# Reading a nanobody interface on a Streptomyces I36 protein

The target is a Streptomyces protein of peptidase inhibitor family I36, possibly a single domain of it. Its site combines short strands, loops and a helical stretch, with aromatic and aliphatic side chains lying beside acidic and polar ones.

Target sequence: MRVQLATLGSAAALVLALGTASAQPASAAPAAGWDRCPNGYFCIFDGVDGNGTIAWFRSGSPDLRGQSMDNRTSSYWNRNGDQWALYDGYNYGSGCFTVHSGARANLPSRFPSLDNVFSSLQKGGCG

Starting nanobody: QVQLQESGGGLVQAGGSLRLTCALSERVSSSYILGWFRQPPGKEREFVASLRLSKGKTHYTDSVKGRFTISRDNAENTLYLQMNSLKTEDTAVYYCAAQRFSYDFREEYVDYWGQGTQVTVSS

The predicted pose of the binder on its target:
Amino acid sequence: MRVQLATLGSAAALVLALGTASAQPASAAPAAGWDRCPNGYFCIFDGVDGNGTIAWFRSGSPDLRGQSMDNRTSSYWNRNGDQWALYDGYNYGSGCFTVHSGARANLPSRFPSLDNVFSSLQKGGCG
Amino acid sequence: QVQLQESGGGLVQAGGSLRLTCALSERVSSSYILGWFRQPPGKEREFVASLRLSKGKTHYTDSVKGRFTISRDNAENTLYLQMNSLKTEDTAVYYCAAQRFSYDFREEYVDYWGQGTQVTVSS
Repeated sequence: MRVQLATLGSAAALVLALGTASAQPASAAPAAGWDRCPNGYFCIFDGVDGNGTIAWFRSGSPDLRGQSMDNRTSSYWNRNGDQWALYDGYNYGSGCFTVHSGARANLPSRFPSLDNVFSSLQKGGCG
Repeated sequence: QVQLQESGGGLVQAGGSLRLTCALSERVSSSYILGWFRQPPGKEREFVASLRLSKGKTHYTDSVKGRFTISRDNAENTLYLQMNSLKTEDTAVYYCAAQRFSYDFREEYVDYWGQGTQVTVSS
């Protein structure tokens, strides 16, 4: 069981953080997982369940090598208000996959042939 | 309309090799996924291997990894399945398949099918 007390930062069984407060702002971002995706953005992750390296976008990327995410997307969450197109080629080329607003998935389990294949993406659905 | 024609099937002893060939009637765009399915006797058709044309990425069902290799000859409009270390459970009708990338590569989304070629692996 993990106890985080505003009074004590860590350590002992009971409890207690050491003097400890990291005086964190009222809302600390999660260290891992889906909630690292900011509201209003389209997010991709190189792990499942929103884990691993994250990149997020408001308009897109013609080349995911620029975000070190080329051929690495294993989960996504569209927190943007528009649908998005994910492409398996660079510069919005080749095949295209539409992600509707609010959609979230782990590619290896839901769409296994799409795991680690995307090279560009942009706001707006497949065309 | 793309037509697919398989060849290279036949009878082979366990441990042997076969190479299946699929001739496409025309070039397809790099947005296509090409692949192989198989239907064992009395069973439903199942995925074997795929080749995504945009960057050449391949995917294999677990039971064939390390034994089967999917490849293509772009100049000849031809898809291959090299099958090594064949086992009796590889006995099936093998189907060539082509799909435009808009969905996951799955039987229900395949746009064009070949007629099938029989592979029989004897013990």

Numbering runs sequentially along each chain and follows no antibody scheme. All structures and outcomes here are model predictions, untested by experiment. Each candidate is made from the reference, the best design so far, and compared with it.

## Candidate 1

Q: Binder S54, in CDR2, hydrogen-bonds to target D88. What does S54→Q do?

A: Predicted binding is reduced, and no reliable pose emerges. Glutamine can also donate a hydrogen bond, but may be too long for this spacing.

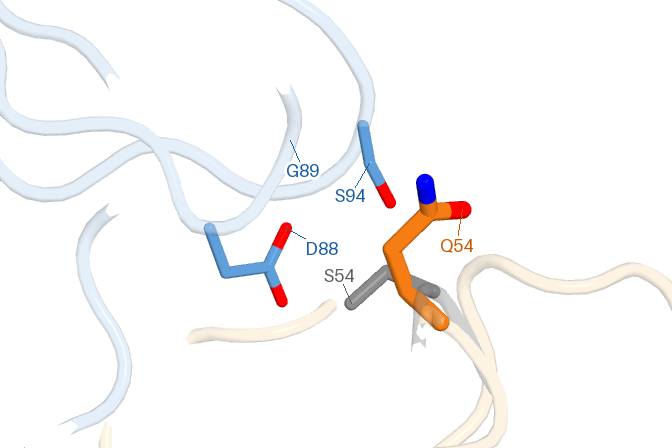
S54→Q near target D88, G89 and S94, with the old side chain gray, the new one orange and target residues blue. Here and below, any dashes link polar atoms that lie close in one sampled model; some don't hold up in repeat predictions, and the text doesn't count them.

## Candidate 2

Q: Binder S30, in CDR1, hydrogen-bonds to target S94. D104, in CDR3, rests against target F111 and S113, bonding to the latter's side chain and backbone. How do S30→Q and D104→M fare together?

A: They score far below the reference, with no dependable placement. Methionine cannot reproduce aspartate's hydrogen bonds, though either substitution could contribute.

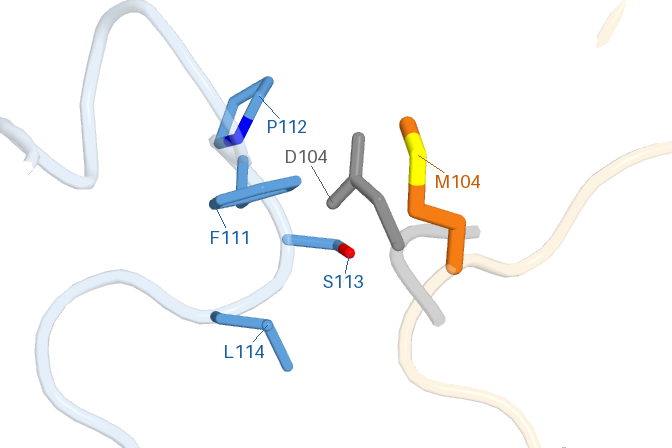
D104→M beside target F111, P112, S113 and L114.

## Candidate 3

Q: Binder K55, in CDR2, forms a salt bridge with target D70, lies against Y90, and hydrogen-bonds to N71, S119 and the backbone of D88 and V117. What if S54→K and K55→T shift the lysine one place, replacing the serine that bonds to D88?

A: The pair is predicted to destabilize the complex greatly, and the pose is uncertain. Net charge is preserved, so placement probably matters: threonine is too short for that polar network, and the new lysine may not reach it.

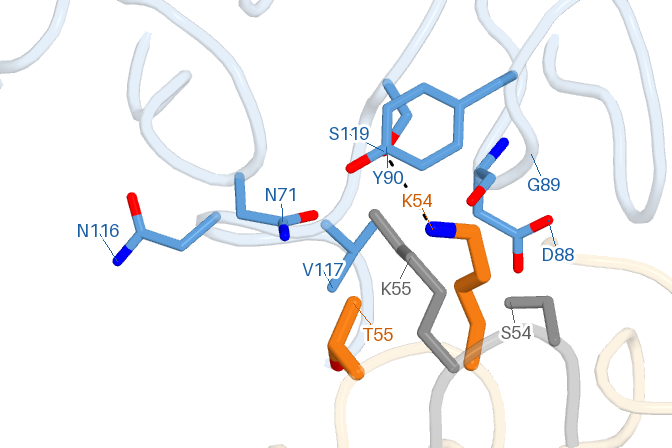
S54→K and K55→T among target N71, D88, Y90, V117 and S119.

## Candidate 4

Q: Binder F101, in CDR3, nestles among target D88, G95, C96, F97, L114 and F118. What follows from F101→Y?

A: Predicted binding falls sharply, leaving no trustworthy pose. This largely nonpolar pocket may lack room, or a suitable partner, for the added hydroxyl.

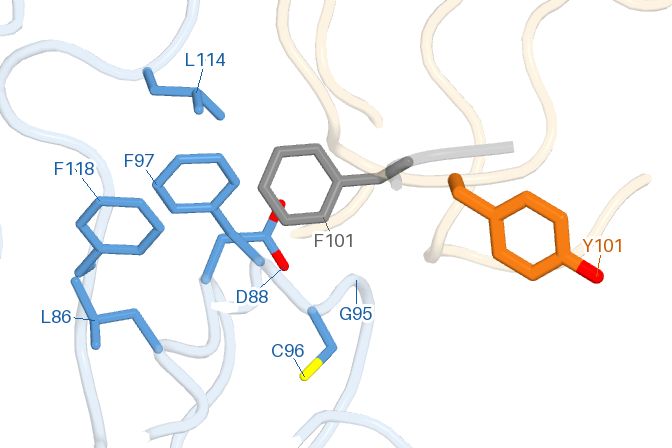
F101→Y with target D88, C96, F97, L114 and F118.

## Candidate 5

Q: In CDR3, binder S102 only grazes target C96 and F97, while D104 bonds to target S113. What about S102→T with D104→E?

A: This candidate scores below the reference and cannot be placed confidently. Each substitution adds just one carbon, suggesting a close fit, but their effects cannot be separated.

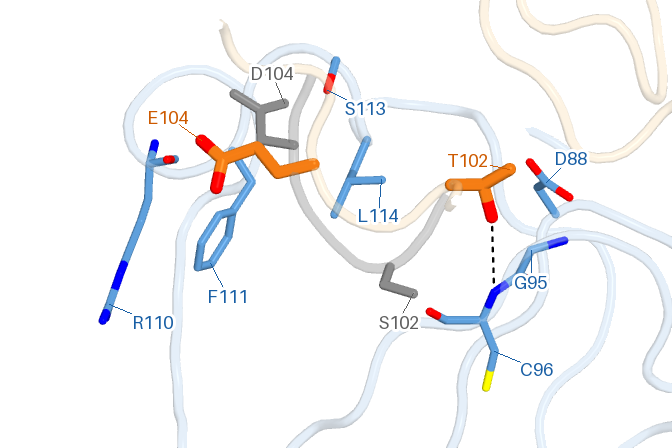
S102→T and D104→E near target G95, C96, F111 and S113.

## Candidate 6

Q: Binder K55 holds the polar network around target N71, and F101 occupies the pocket by target L114. How does K55→G with F101→L compare?

A: Predicted binding is greatly reduced, and the pose is unresolved. Glycine gives up all of lysine's side-chain contacts, which may be enough to explain it, so we learn little about leucine.

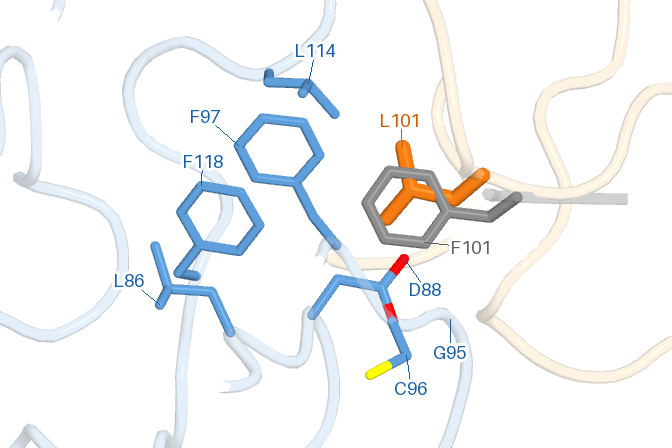
F101→L with target D88, C96, F97, L114 and F118.

## Candidate 7

Q: Binder D104 touches target F111 as well as bonding to S113. What happens with D104→L?

A: The substitution is predicted to destabilize the complex, with no clear pose. Leucine has roughly aspartate's shape but cannot accept hydrogen bonds, suggesting that shape alone is insufficient.

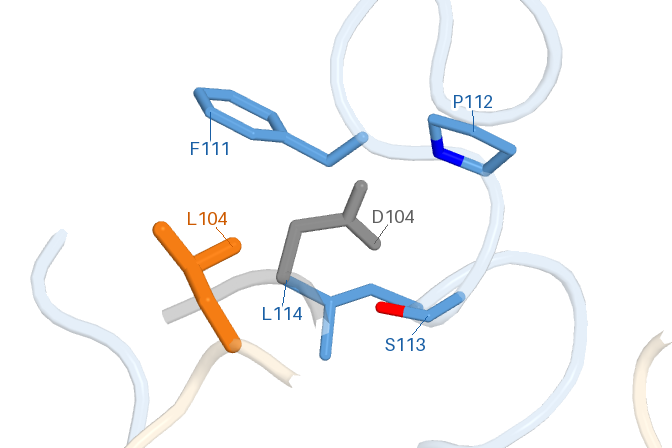
D104→L beside target F111, P112, S113 and L114.

## Candidate 8

Q: Binder I33, in CDR1, makes no lasting contact with the target. What does I33→F do?

A: Predicted binding is improved, and this becomes the reference. F33 meets target S113 and L114, so the larger ring probably fills a gap beside the helix. Binder H59 and D104 now touch target P112, and binder R106 bonds to the backbone of target R110. Hydrogen bonds from binder S30 to target S94, and from binder R52 to the target S113 backbone, disappear.

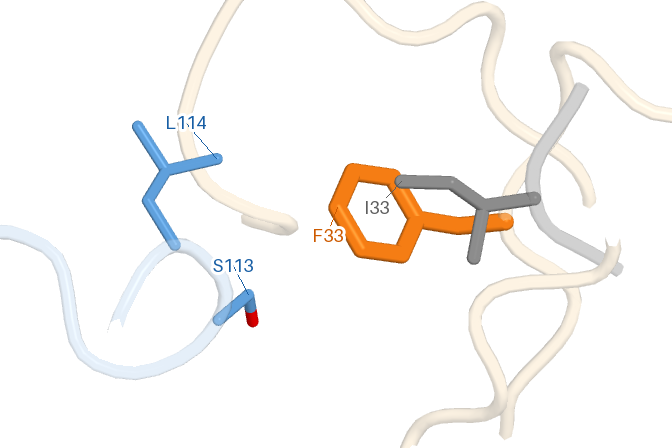
I33→F next to target S113 and L114.

## Candidate 9

Q: Binder D104 now lies against target F111 and P112, still bonding to S113. What is the effect of D104→E alone?

A: It scores far below the reference and yields no credible pose. The charge is unchanged, so the extra methylene probably pushes the carboxylate out of position.

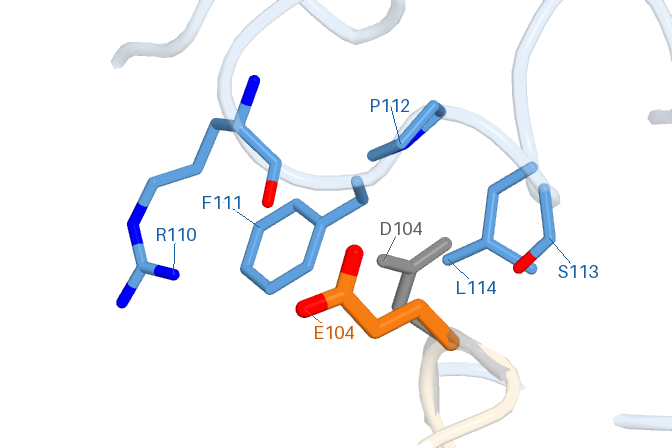
D104→E with target R110, F111, P112, S113 and L114.

## Candidate 10

Q: Binder S50, in CDR2, brushes target S113, and F101 now contacts target D88, G95, C96 and L114. How do S50→V and F101→M fare?

A: They are predicted to stabilize the complex greatly, and both are carried forward. V50 still scarcely meets the target, while M101 touches D88, G95, L114 and F118. Flexible methionine may fit the pocket better, and valine may support the binder's own packing, but neither can be credited alone.

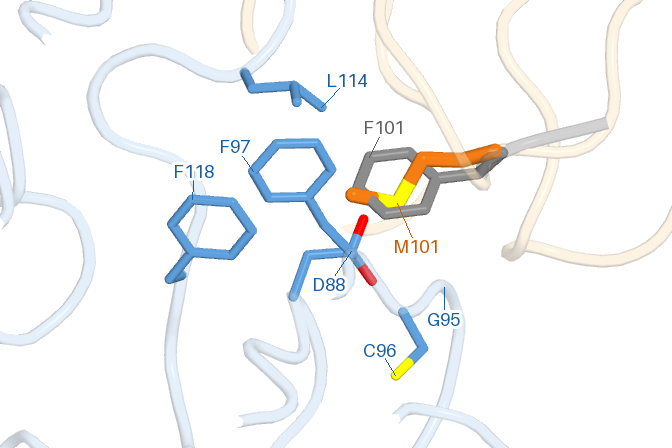
F101→M among target D88, G95, C96, L114 and F118.

## Candidate 11

Q: Here binder K55 touches target N71 and bonds to S119, while M101 sits by target L114 and F118. What about K55→N with M101→Y?

A: Predicted binding drops steeply, without a reliable pose. Tyrosine may again suit the pocket poorly, and asparagine lacks lysine's reach and charge.

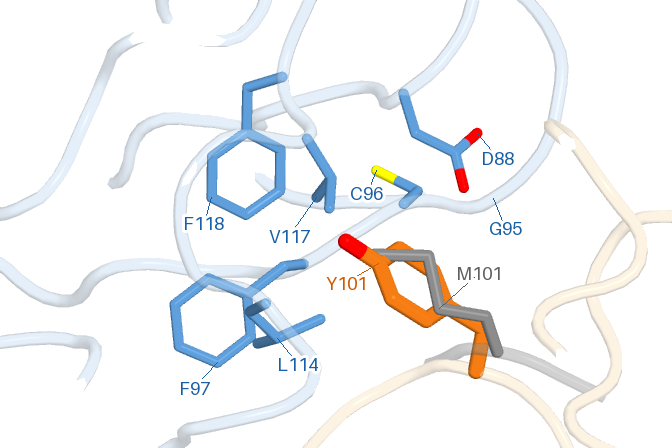
M101→Y with target D88, F97, L114, V117 and F118.

## Candidate 12

Q: With binder M101 in the pocket and D104 bonded to target S113, what do M101→T and D104→M produce?

A: The result scores far below the reference. The pose shifts: M104 takes over the pocket around target F97, L114 and F118 and pairs its backbone with C96, while T101 makes a backbone hydrogen bond with target G95. Binder R52 gains target V117, but binder S31 and R52 lose target S94, and binder Y103 loses target F111. Refilling the pocket apparently cannot make up for the original arrangement.

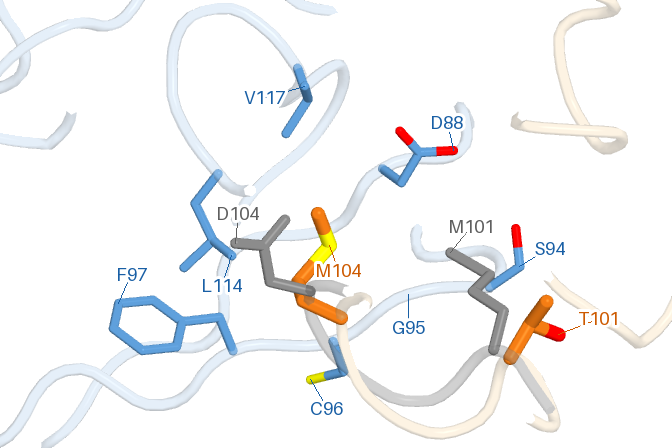
M101→T and D104→M near target D88, G95, C96, F97 and L114, with the old binder laid onto the new pose.

## Candidate 13

Q: Binder Y103, in CDR3, leans on target F97 and F111. What does Y103→W change?

A: Predicted binding is reduced. W103 keeps the same partners and binder D104 adds packing against target S113, so the contacts do not explain the decline.

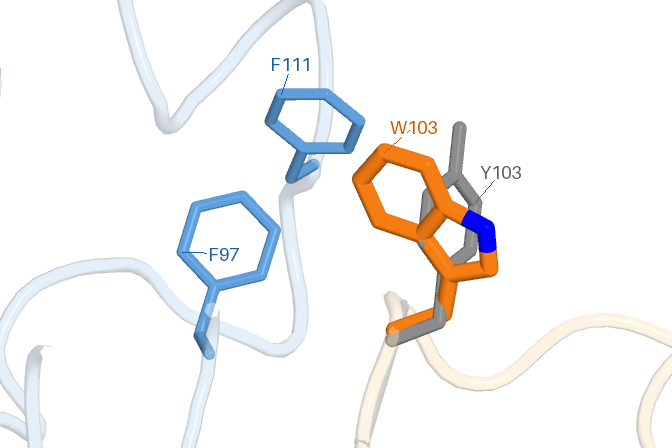
Y103→W against target F97 and F111.

## Candidate 14

Q: Binder R52, in CDR2, forms a salt bridge with target D88 and a hydrogen bond to S94. How does R52→L compare?

A: It scores far above the reference and replaces it. L52 rests against target D88 and V117, binder F33 firms up its contact with target L114, and binder M101 gains a backbone hydrogen bond with target C96. Burying arginine may have cost more than its salt bridge repaid, whereas compact leucine may let its neighbours settle.

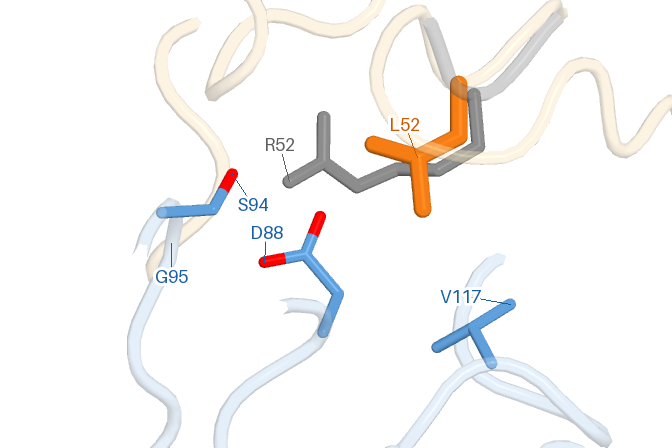
R52→L near target D88, S94, G95 and V117.

## Candidate 15

Q: Binder F33 covers target S113 and L114, and L52 meets target D88 and V117. What follows from F33→I with L52→D?

A: The pair is predicted to destabilize the complex severely, and its placement is uncertain. It undoes an earlier gain and puts a negative charge near target D88, so both substitutions plausibly hurt.

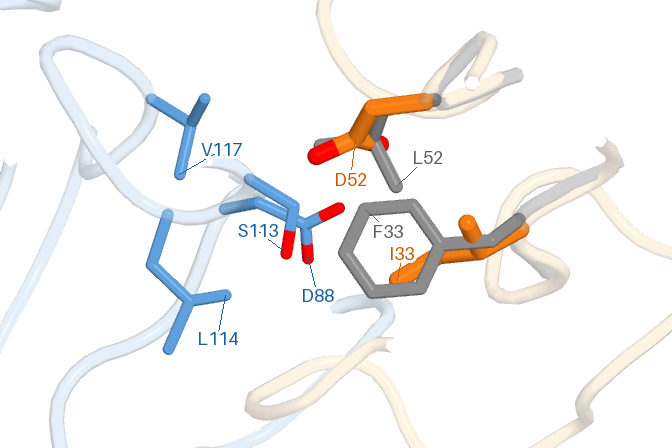
F33→I and L52→D by target D88, S113, L114 and V117, with the variant laid onto the earlier design's pose.

## Candidate 16

Q: In CDR3, binder F105 bonds through its backbone to target S113, and R106 bonds to the backbone of target R110. What about F105→M with R106→W?

A: Predicted binding is much reduced. M105 hardly reaches target S113, W106 trades the hydrogen bond for contact with target F111, and binder M101 loses target F118. Binder K57 gains a bond to the target P112 backbone and D104 packs against target S113, but these apparently do not compensate.

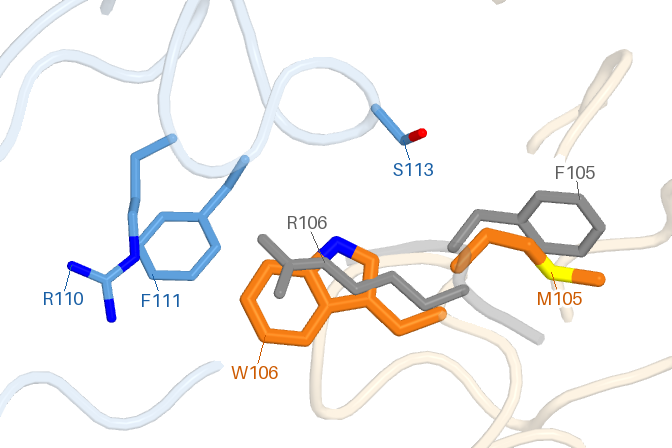
F105→M and R106→W beside target R110, F111 and S113.

## What this target wants

The best design is candidate 14, carrying I33→F, S50→V, R52→L and F101→M. It scores far above the start, with a confidently modelled interface.

Final nanobody: QVQLQESGGGLVQAGGSLRLTCALSERVSSSYFLGWFRQPPGKEREFVAVLLLSKGKTHYTDSVKGRFTISRDNAENTLYLQMNSLKTEDTAVYYCAAQRMSYDFREEYVDYWGQGTQVTVSS

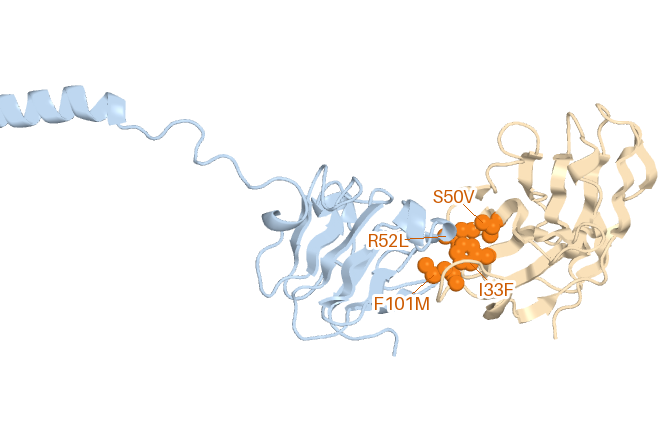
The final complex, target pale blue and binder pale orange, with side chains that differ from the start as orange spheres.

The predictions favor a nonpolar core: binder F33 against target S113 and L114, L52 against target D88 and V117, and M101 in the pocket by target L114 and F118, the last introduced together with V50. Binder Y103 is preferred to tryptophan over target F97 and F111.

Around that core, they favor polar side chains of the right length: binder S54 for target D88, K55 for target N71 and S119, and especially D104 for target S113. Binder F105 and R106 also seem worth keeping, although they, like K55, were changed only in pairs.

The predictions argue against tyrosine at binder position 101, a longer or nonpolar residue at 104, glutamine at 54, and charge at 52, even when it offers a salt bridge.